Nanobody variants against a bacterial transposase family protein

The target was a bacterial transposase family protein, or possibly one domain of it: MTQQELFAAALGLVAPWKVVRIEFSAAEKRLDIHLDFDRGSLFPCPNCQALGKAYDTTDDCWRHLNFFQHAAFLHARVPRCDCQSCHTIRKVAVPWARPGSGFYPFV

The starting binder was a nanobody, numbered sequentially along its chain: EVQLQASGGGLVQAGGSLRLSCAASRSLSIYLSQGWYRQAPGKQRELVASINNDGDTYYPDSVKGRFAISRDNAENTVYLQMNSLKPEDTAVYYCNTLDYSARKFWGQGTQVTVSS

This is the structural model for those sequences.
């Protein structure tokens, strides 16, 4: 099991989301986990359930409870979906930011 | 795997109302959204209402203003209130839940028949 597979499993990630880079600094007491998705991935419209391609992305960061003595951060490019069914452009919901997950936004 | 059980279908006169229920075997809060679809004979299954985990709702124009979706998270149940029913609303109605991986899990259908 790779480090990326271990952290993806620990985060409960499912397609299209995957861990692409892990940065651990003992000196800075930090763990940074970088998440991404494959080119051409489809995302469910948060409004009408139709699948759509990414319109654009923004870089977001979330803080989690510490990994032992280390501050833990998640980083991801979060797409907005341009839904051809309901004609809305909205930011997709990410699995790790669901209610009760323990993650919270960090700017 | 989540199990969904739809109920409340039946025969109703045009202009009447029905309320459909969809009970889930797991907490609905772990899913992205729930939806109601219908399929008339010879037609494709079409969305008639959806509700996401923020409570935002969506309706196509064919039912907007007549149908209302709601959710009771404590009872793990989604409802469809159908008012001012028309013969064109006759179909088998299905509920679903959508997970964060875009997988849809479907309930068995319930027949709604609107007589003129």
């Amino acid at each position: 099991m790779t480090q990326q597979e271990l952290f993806a499993a620990a985060l409960g990630l499912v397609a299209p989301w995957k861990v692409v880079r892990i940065e651990f600094s003992a000196a800075e007491k930090r763990l940074d986990i970088h998440l991404d998705f494959d080119r051409g991935s489809l995302f469910p419209c948060p409004n009408c359930q139709a699948l759509g391609k990414a319109y654009d992305t923004t870089d977001d960061c979330w803080r989690h409870l510490n990994f032992f003595q280390h501050a833990a951060f998640l980083h991801a490019r979060v797409p907005r979906c341009d839904c051809q069914s309901c004609h809305t452009i909205r930011k997709v919901a990410v699995p790790w930011a669901r209610p009760g997950s323990g993650f919270y936004p960090f700017v | 795997e989540v199990q969904l059980q739809a109920s409340g279908g039946g025969l109703v006169q045009a202009g009447g109302s029905l309320r459909l229920s969809c009970a889930a075997s797991r907490s609905l809060s772990i899913y992205l959204s729930q939806g109601w679809y219908r399929q008339a004979p010879g037609k494709q299954r079409e969305l008639v209402a959806s509700i996401n985990n923020d409570g935002d709702t969506y309706y196509p124009d064919s039912v907007k203003g007549r149908f209302a979706i709601s959710r009771d998270n404590a009872e793990n149940t989604v409802y469809l209130q159908m008012n001012s029913l028309k013969p064109e609303d006759t179909a088998v109605y299905y509920c679903n839940t959508l997970d964060y991986s875009a997988r849809k899990f479907w309930g068995q259908g319930t027949q709604v028949t609107v007589s003129s």

All structures and binding outcomes described here were computed, not measured.

Introducing N52M+D56E into the binder's CDR2 sharply lowered its predicted affinity. In the starting design, N52 had hydrogen-bonded to the backbone of target P46, and D56 had formed a salt bridge with target R90. The variant could not be placed reliably. Methionine lacks the amide and glutamate holds its charge farther out, but neither replacement could be blamed alone.

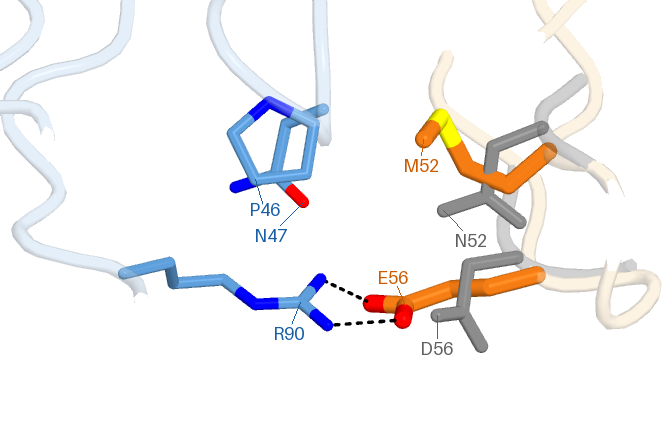
N52M+D56E near target P46, N47 and R90, with old side chains gray, new ones orange and target residues blue. The close-ups each come from a single predicted structure, whose polar contacts are dashed; the text goes by what most predictions agree on, which may be fewer bonds.

With S50L, also in CDR2, the complex was predicted to form much less readily. Serine had hydrogen-bonded to the backbone of target N47, and no dependable binding geometry emerged with leucine. It probably put too much nonpolar bulk where a small hydroxyl had fitted.

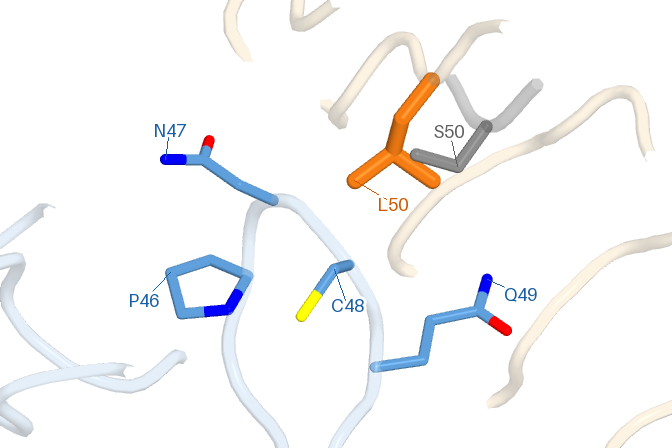
S50L beside target P46, N47, C48 and Q49.

After N96K in CDR3, the modelled binder held the target far more loosely than the parent did. Asparagine had hydrogen-bonded to target Q49, as had binder S33 and Y37. The variant's position was uncertain, suggesting that a long, charged lysine did not suit this neutral polar cluster.

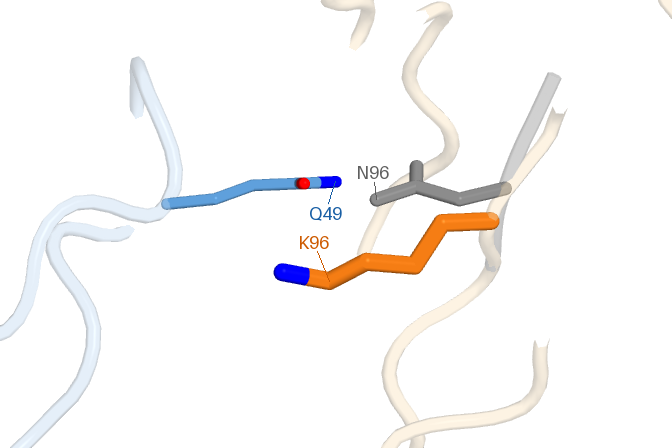
N96K beside target Q49.

Following L32Y in CDR1, the complex showed improved predicted binding. Leucine had rested against target P44. Tyrosine kept that contact, reached target A93 and hydrogen-bonded to the backbone of both. A ring tipped with a hydroxyl appeared to suit a surface combining nonpolar side chains with accessible backbone. This variant became the parent.

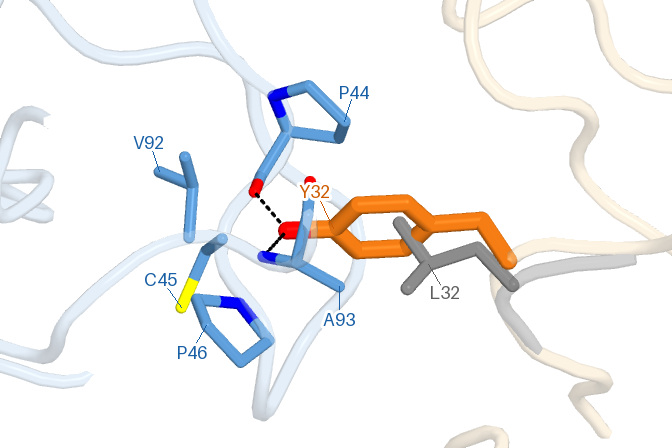
L32Y among target P44, C45, P46, V92 and A93.

Introducing N53R+A102G, in CDR2 and CDR3 respectively, raised the predicted affinity. N53 had only grazed target P99, whereas arginine lay against target A93 and R98 and hydrogen-bonded to the backbone of V94 and A97. Glycine gave up most of alanine's contact with target P44, and binder Y100 lost its contact with target R98. Arginine's reach plausibly outweighed these losses and the like charge of R98, although it was not tested alone. Both replacements were carried forward.

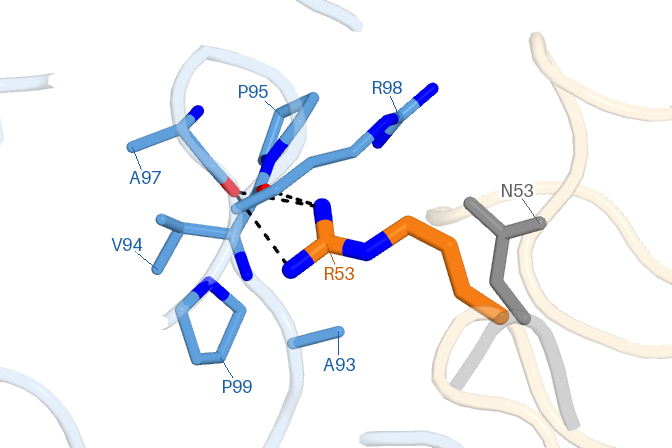
N53R beside target A93, V94, P95, A97, R98 and P99.

With Q34L+R103E, in CDR1 and CDR3, the complex was expected to form about as readily as before. Leucine, like glutamine, only brushed target Q49, and binder position 103 had no lasting target contact with either charge. Their marginal involvement probably explained the tolerance. The parent was retained.

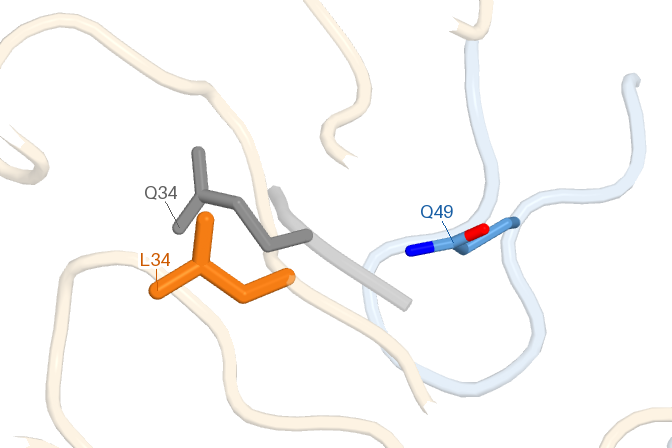
Q34L near target Q49.

After N52K in CDR2, the binder was predicted to hold the target much more loosely than the parent did. By now N52 made only glancing contact with target P46 and R90, so a lost hydrogen bond was an unlikely cause. The variant had no trustworthy placement. Lysine's length, or its positive charge near R90, may have interfered.

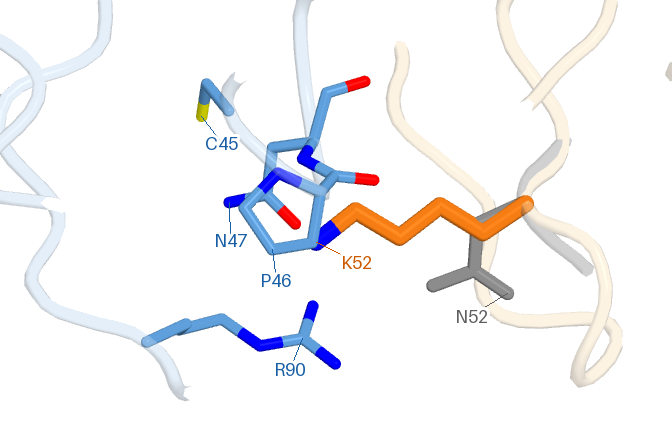
N52K near target C45, P46, N47 and R90.

Following N52L+T57S in CDR2, the modelled complex showed better binding. Leucine settled against target P46, which asparagine had scarcely reached, while neither residue at binder position 57 steadily touched the target. Binder Y32 also gained packing against P46, and Y37 against Q49. Binder R53 exchanged its backbone partners V94 and A97 for P95, and binder Y58 lost contact with target C48. A compact hydrophobe may have suited the proline better than the longer lysine or methionine, though T57S could have contributed. The pair became part of the parent.

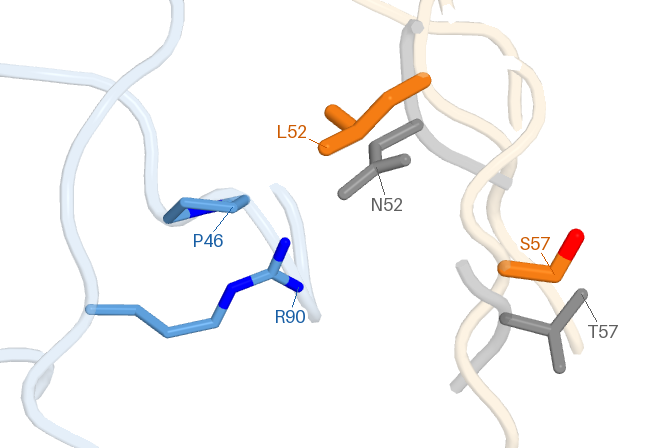
N52L+T57S, with target P46 and R90.

Introducing Q34H into CDR1 greatly reduced the predicted affinity. Glutamine had made only slight contact with target Q49, yet the histidine variant could not be positioned with confidence. The contacts did not explain this. Since leucine had been tolerated, the rigid ring may have fitted poorly.

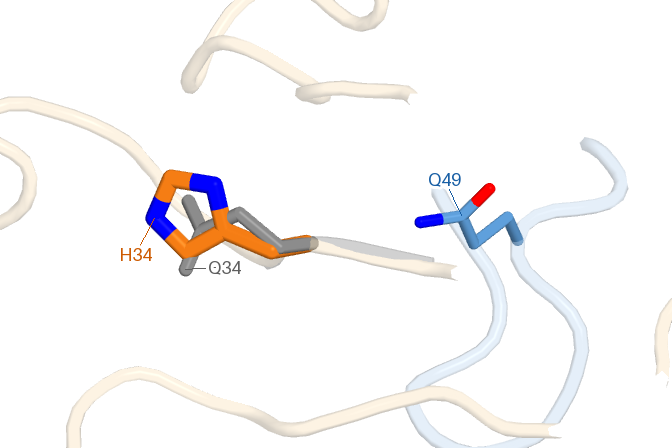
Q34H near target Q49.

With Y32F in CDR1, the complex was computed to form far less readily. Tyrosine had lain against target P44, P46 and A93, hydrogen-bonding to the backbone of P44 and A93. Phenylalanine appeared on a different patch, against target R30, A71 and F73. Because only the hydroxyl had been removed, its hydrogen bonds probably helped hold the ring at the original site.

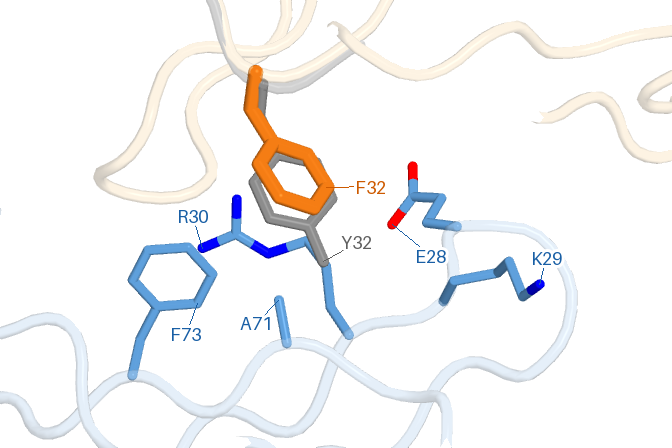
Y32F, with target E28, K29, R30, A71 and F73.

After Y32I+Y58D, in CDR1 and CDR2, the binder's predicted grip was much looser than the parent's. No reliable complex emerged. Isoleucine could not supply tyrosine's hydrogen bonds to target P44 and A93, and aspartate put a short, charged group in place of the ring that had rested on target N47. Either change could have been responsible.

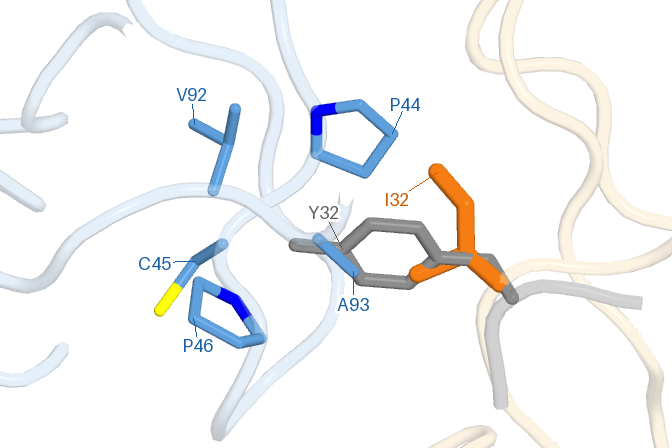
Y32I among target P44, C45, P46, V92 and A93.

Following Y100M+S101L in CDR3, the complex showed severely impaired predicted binding. Y100 had covered target A93, V94 and P95, while S101 had made a backbone-to-backbone hydrogen bond with target A15. The binder now sat differently: M100 touched target F73 and hydrogen-bonded through its backbone to R30, while L101 met target C61, Y104 and P105. Hydrophobicity alone was apparently not enough to preserve the loop's original fit.

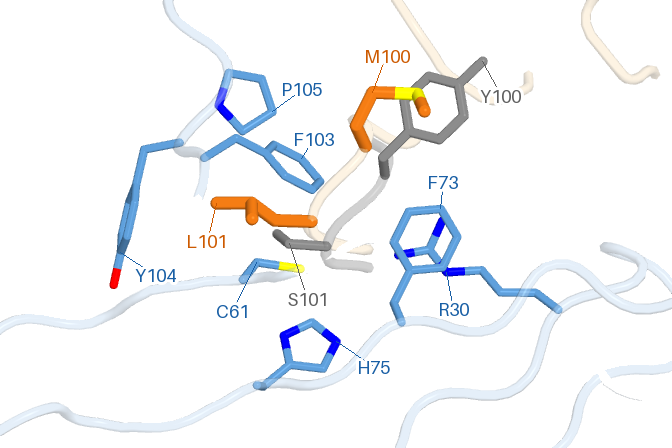
Y100M+S101L, with target R30, C61, F73, Y104 and P105.

Introducing Y100N+S101D at the same positions lowered the predicted affinity substantially. The variant's placement was unresolved. Asparagine offered little to replace the ring on target A93, V94 and P95, and aspartate brought a charge toward the nonpolar stretch around target A15. Both were plausible costs, but they were not separated.

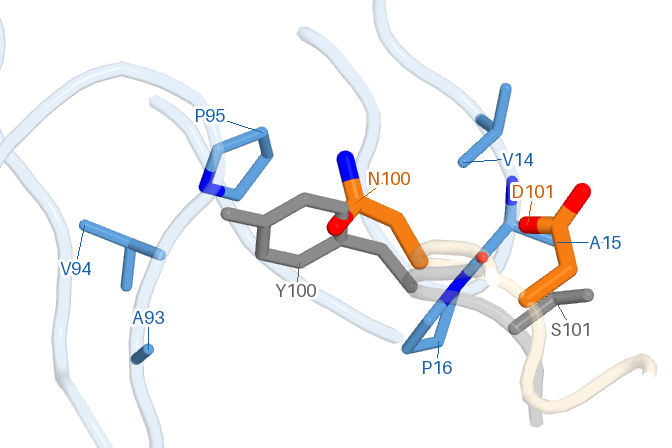
Y100N+S101D near target V14, A15, P16, A93, V94 and P95.

With Y58S+S101R, in CDR2 and CDR3, the complex was predicted to form much less readily. S58 kept tyrosine's contact with target N47 and added a hydrogen bond to it, and binder Y100 gained contact with target V14. R101 leaned on target A15, but the backbone hydrogen bond there was gone. Arginine may have shifted the loop, or the smaller residue at 58 may have covered too little surface. The added contacts did not compensate.

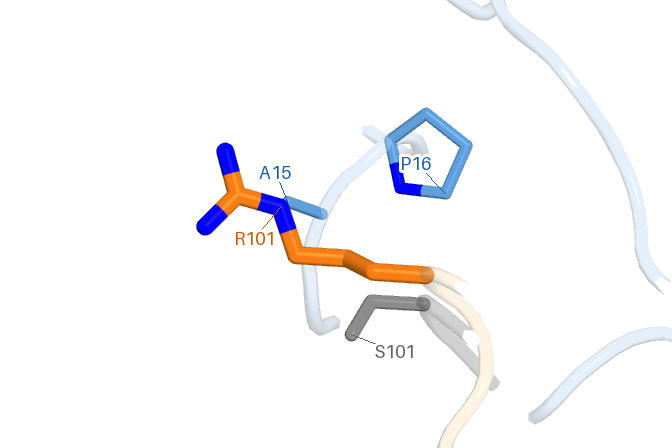
S101R beside target A15 and P16.

After N96T in CDR3, the modelled binder held the target more loosely than the parent did. Asparagine's hydrogen bond to target Q49 gave way to a faint contact, and binder Y37 lost its packing against Q49. With lysine also disfavored, this position seemed to need the reach and geometry of asparagine's amide. The parent was unchanged.

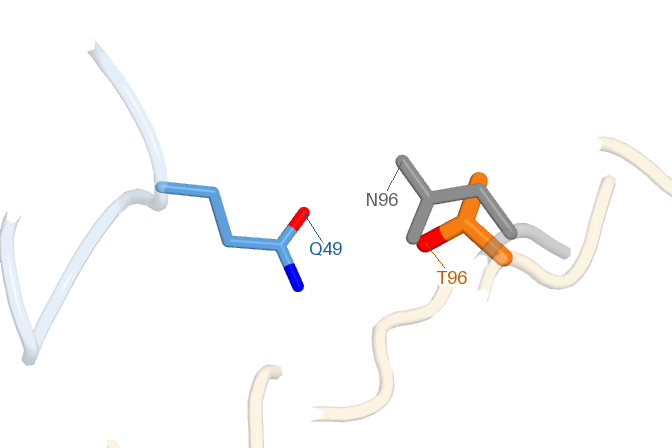
N96T beside target Q49.

Following Y32W in CDR1, the complex showed heavily impaired predicted binding. Tyrosine's contacts with target P44, P46 and A93 disappeared as the binder took up another position, where tryptophan lay against target R30, A71 and F73 and hydrogen-bonded to the backbone of E28. The larger ring and its differently placed donor apparently could not reproduce tyrosine's fit.

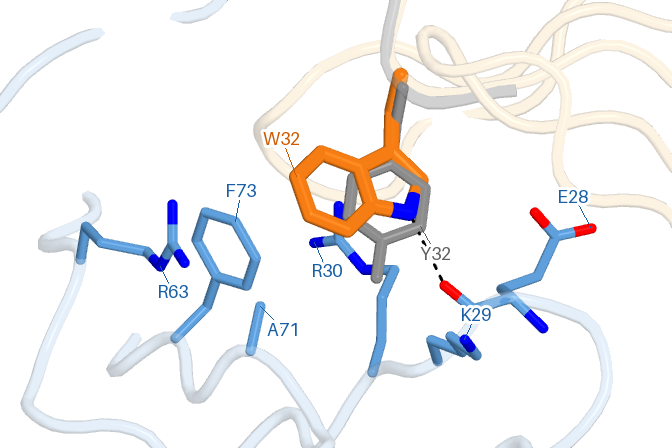
Y32W, with target E28, K29, R30, R63, A71 and F73.

The best design overall carried L32Y+N52L+N53R+T57S+A102G. It had a confidently modelled interface and was predicted to bind far better than the starting nanobody.

Its sequence was: EVQLQASGGGLVQAGGSLRLSCAASRSLSIYYSQGWYRQAPGKQRELVASILRDGDSYYPDSVKGRFAISRDNAENTVYLQMNSLKPEDTAVYYCNTLDYSGRKFWGQGTQVTVSS

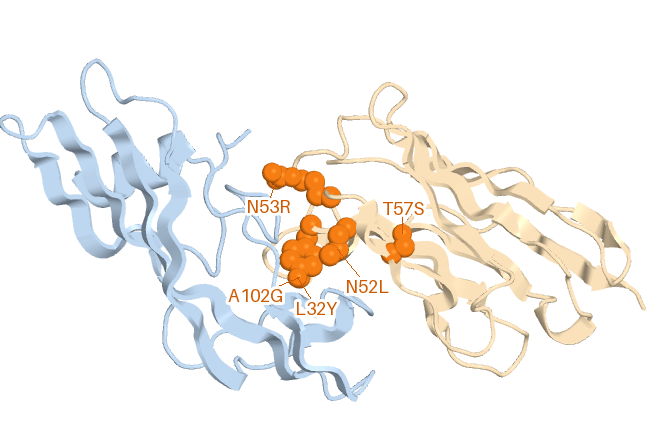
The whole final complex, with the target pale blue, the binder pale orange and the side chains that differ from the start as orange spheres.

The predictions favored a binder that combined nonpolar packing with well-placed hydrogen bonds along target P44 to Q49 and A93 to P95. The clearest preference was for tyrosine at binder position 32, bridging these stretches with its ring and hydroxyl. Leucine at 52, against target P46, and arginine at 53, reaching the backbone of target P95, were also favored, although each arrived with a second replacement.

Around target Q49, the models favored neutral hydrogen-bonding side chains, namely binder S33, Y37 and N96, with L98 packing alongside. They also favored a small serine at binder position 50, against the backbone of target N47. The best design further kept L47 on target C48, D56 paired with target R90, Y58 on target N47, Y100 over target A93 to P95, and S101 bonded to the backbone of target A15. Of these, L47 was never varied and the others were changed only in pairs, so their individual importance remained uncertain.

The predictions argued against other aromatics at binder position 32, histidine at 34, leucine at 50, lysine at 52, lysine or threonine at 96, and replacing Y100 and S101 together. Positions 57 and 103, without steady target contacts, appeared more permissive. Overall, the models favored adding contacts while preserving the existing fit, and variants that moved toward target R30 and F73 were all predicted to bind much more weakly.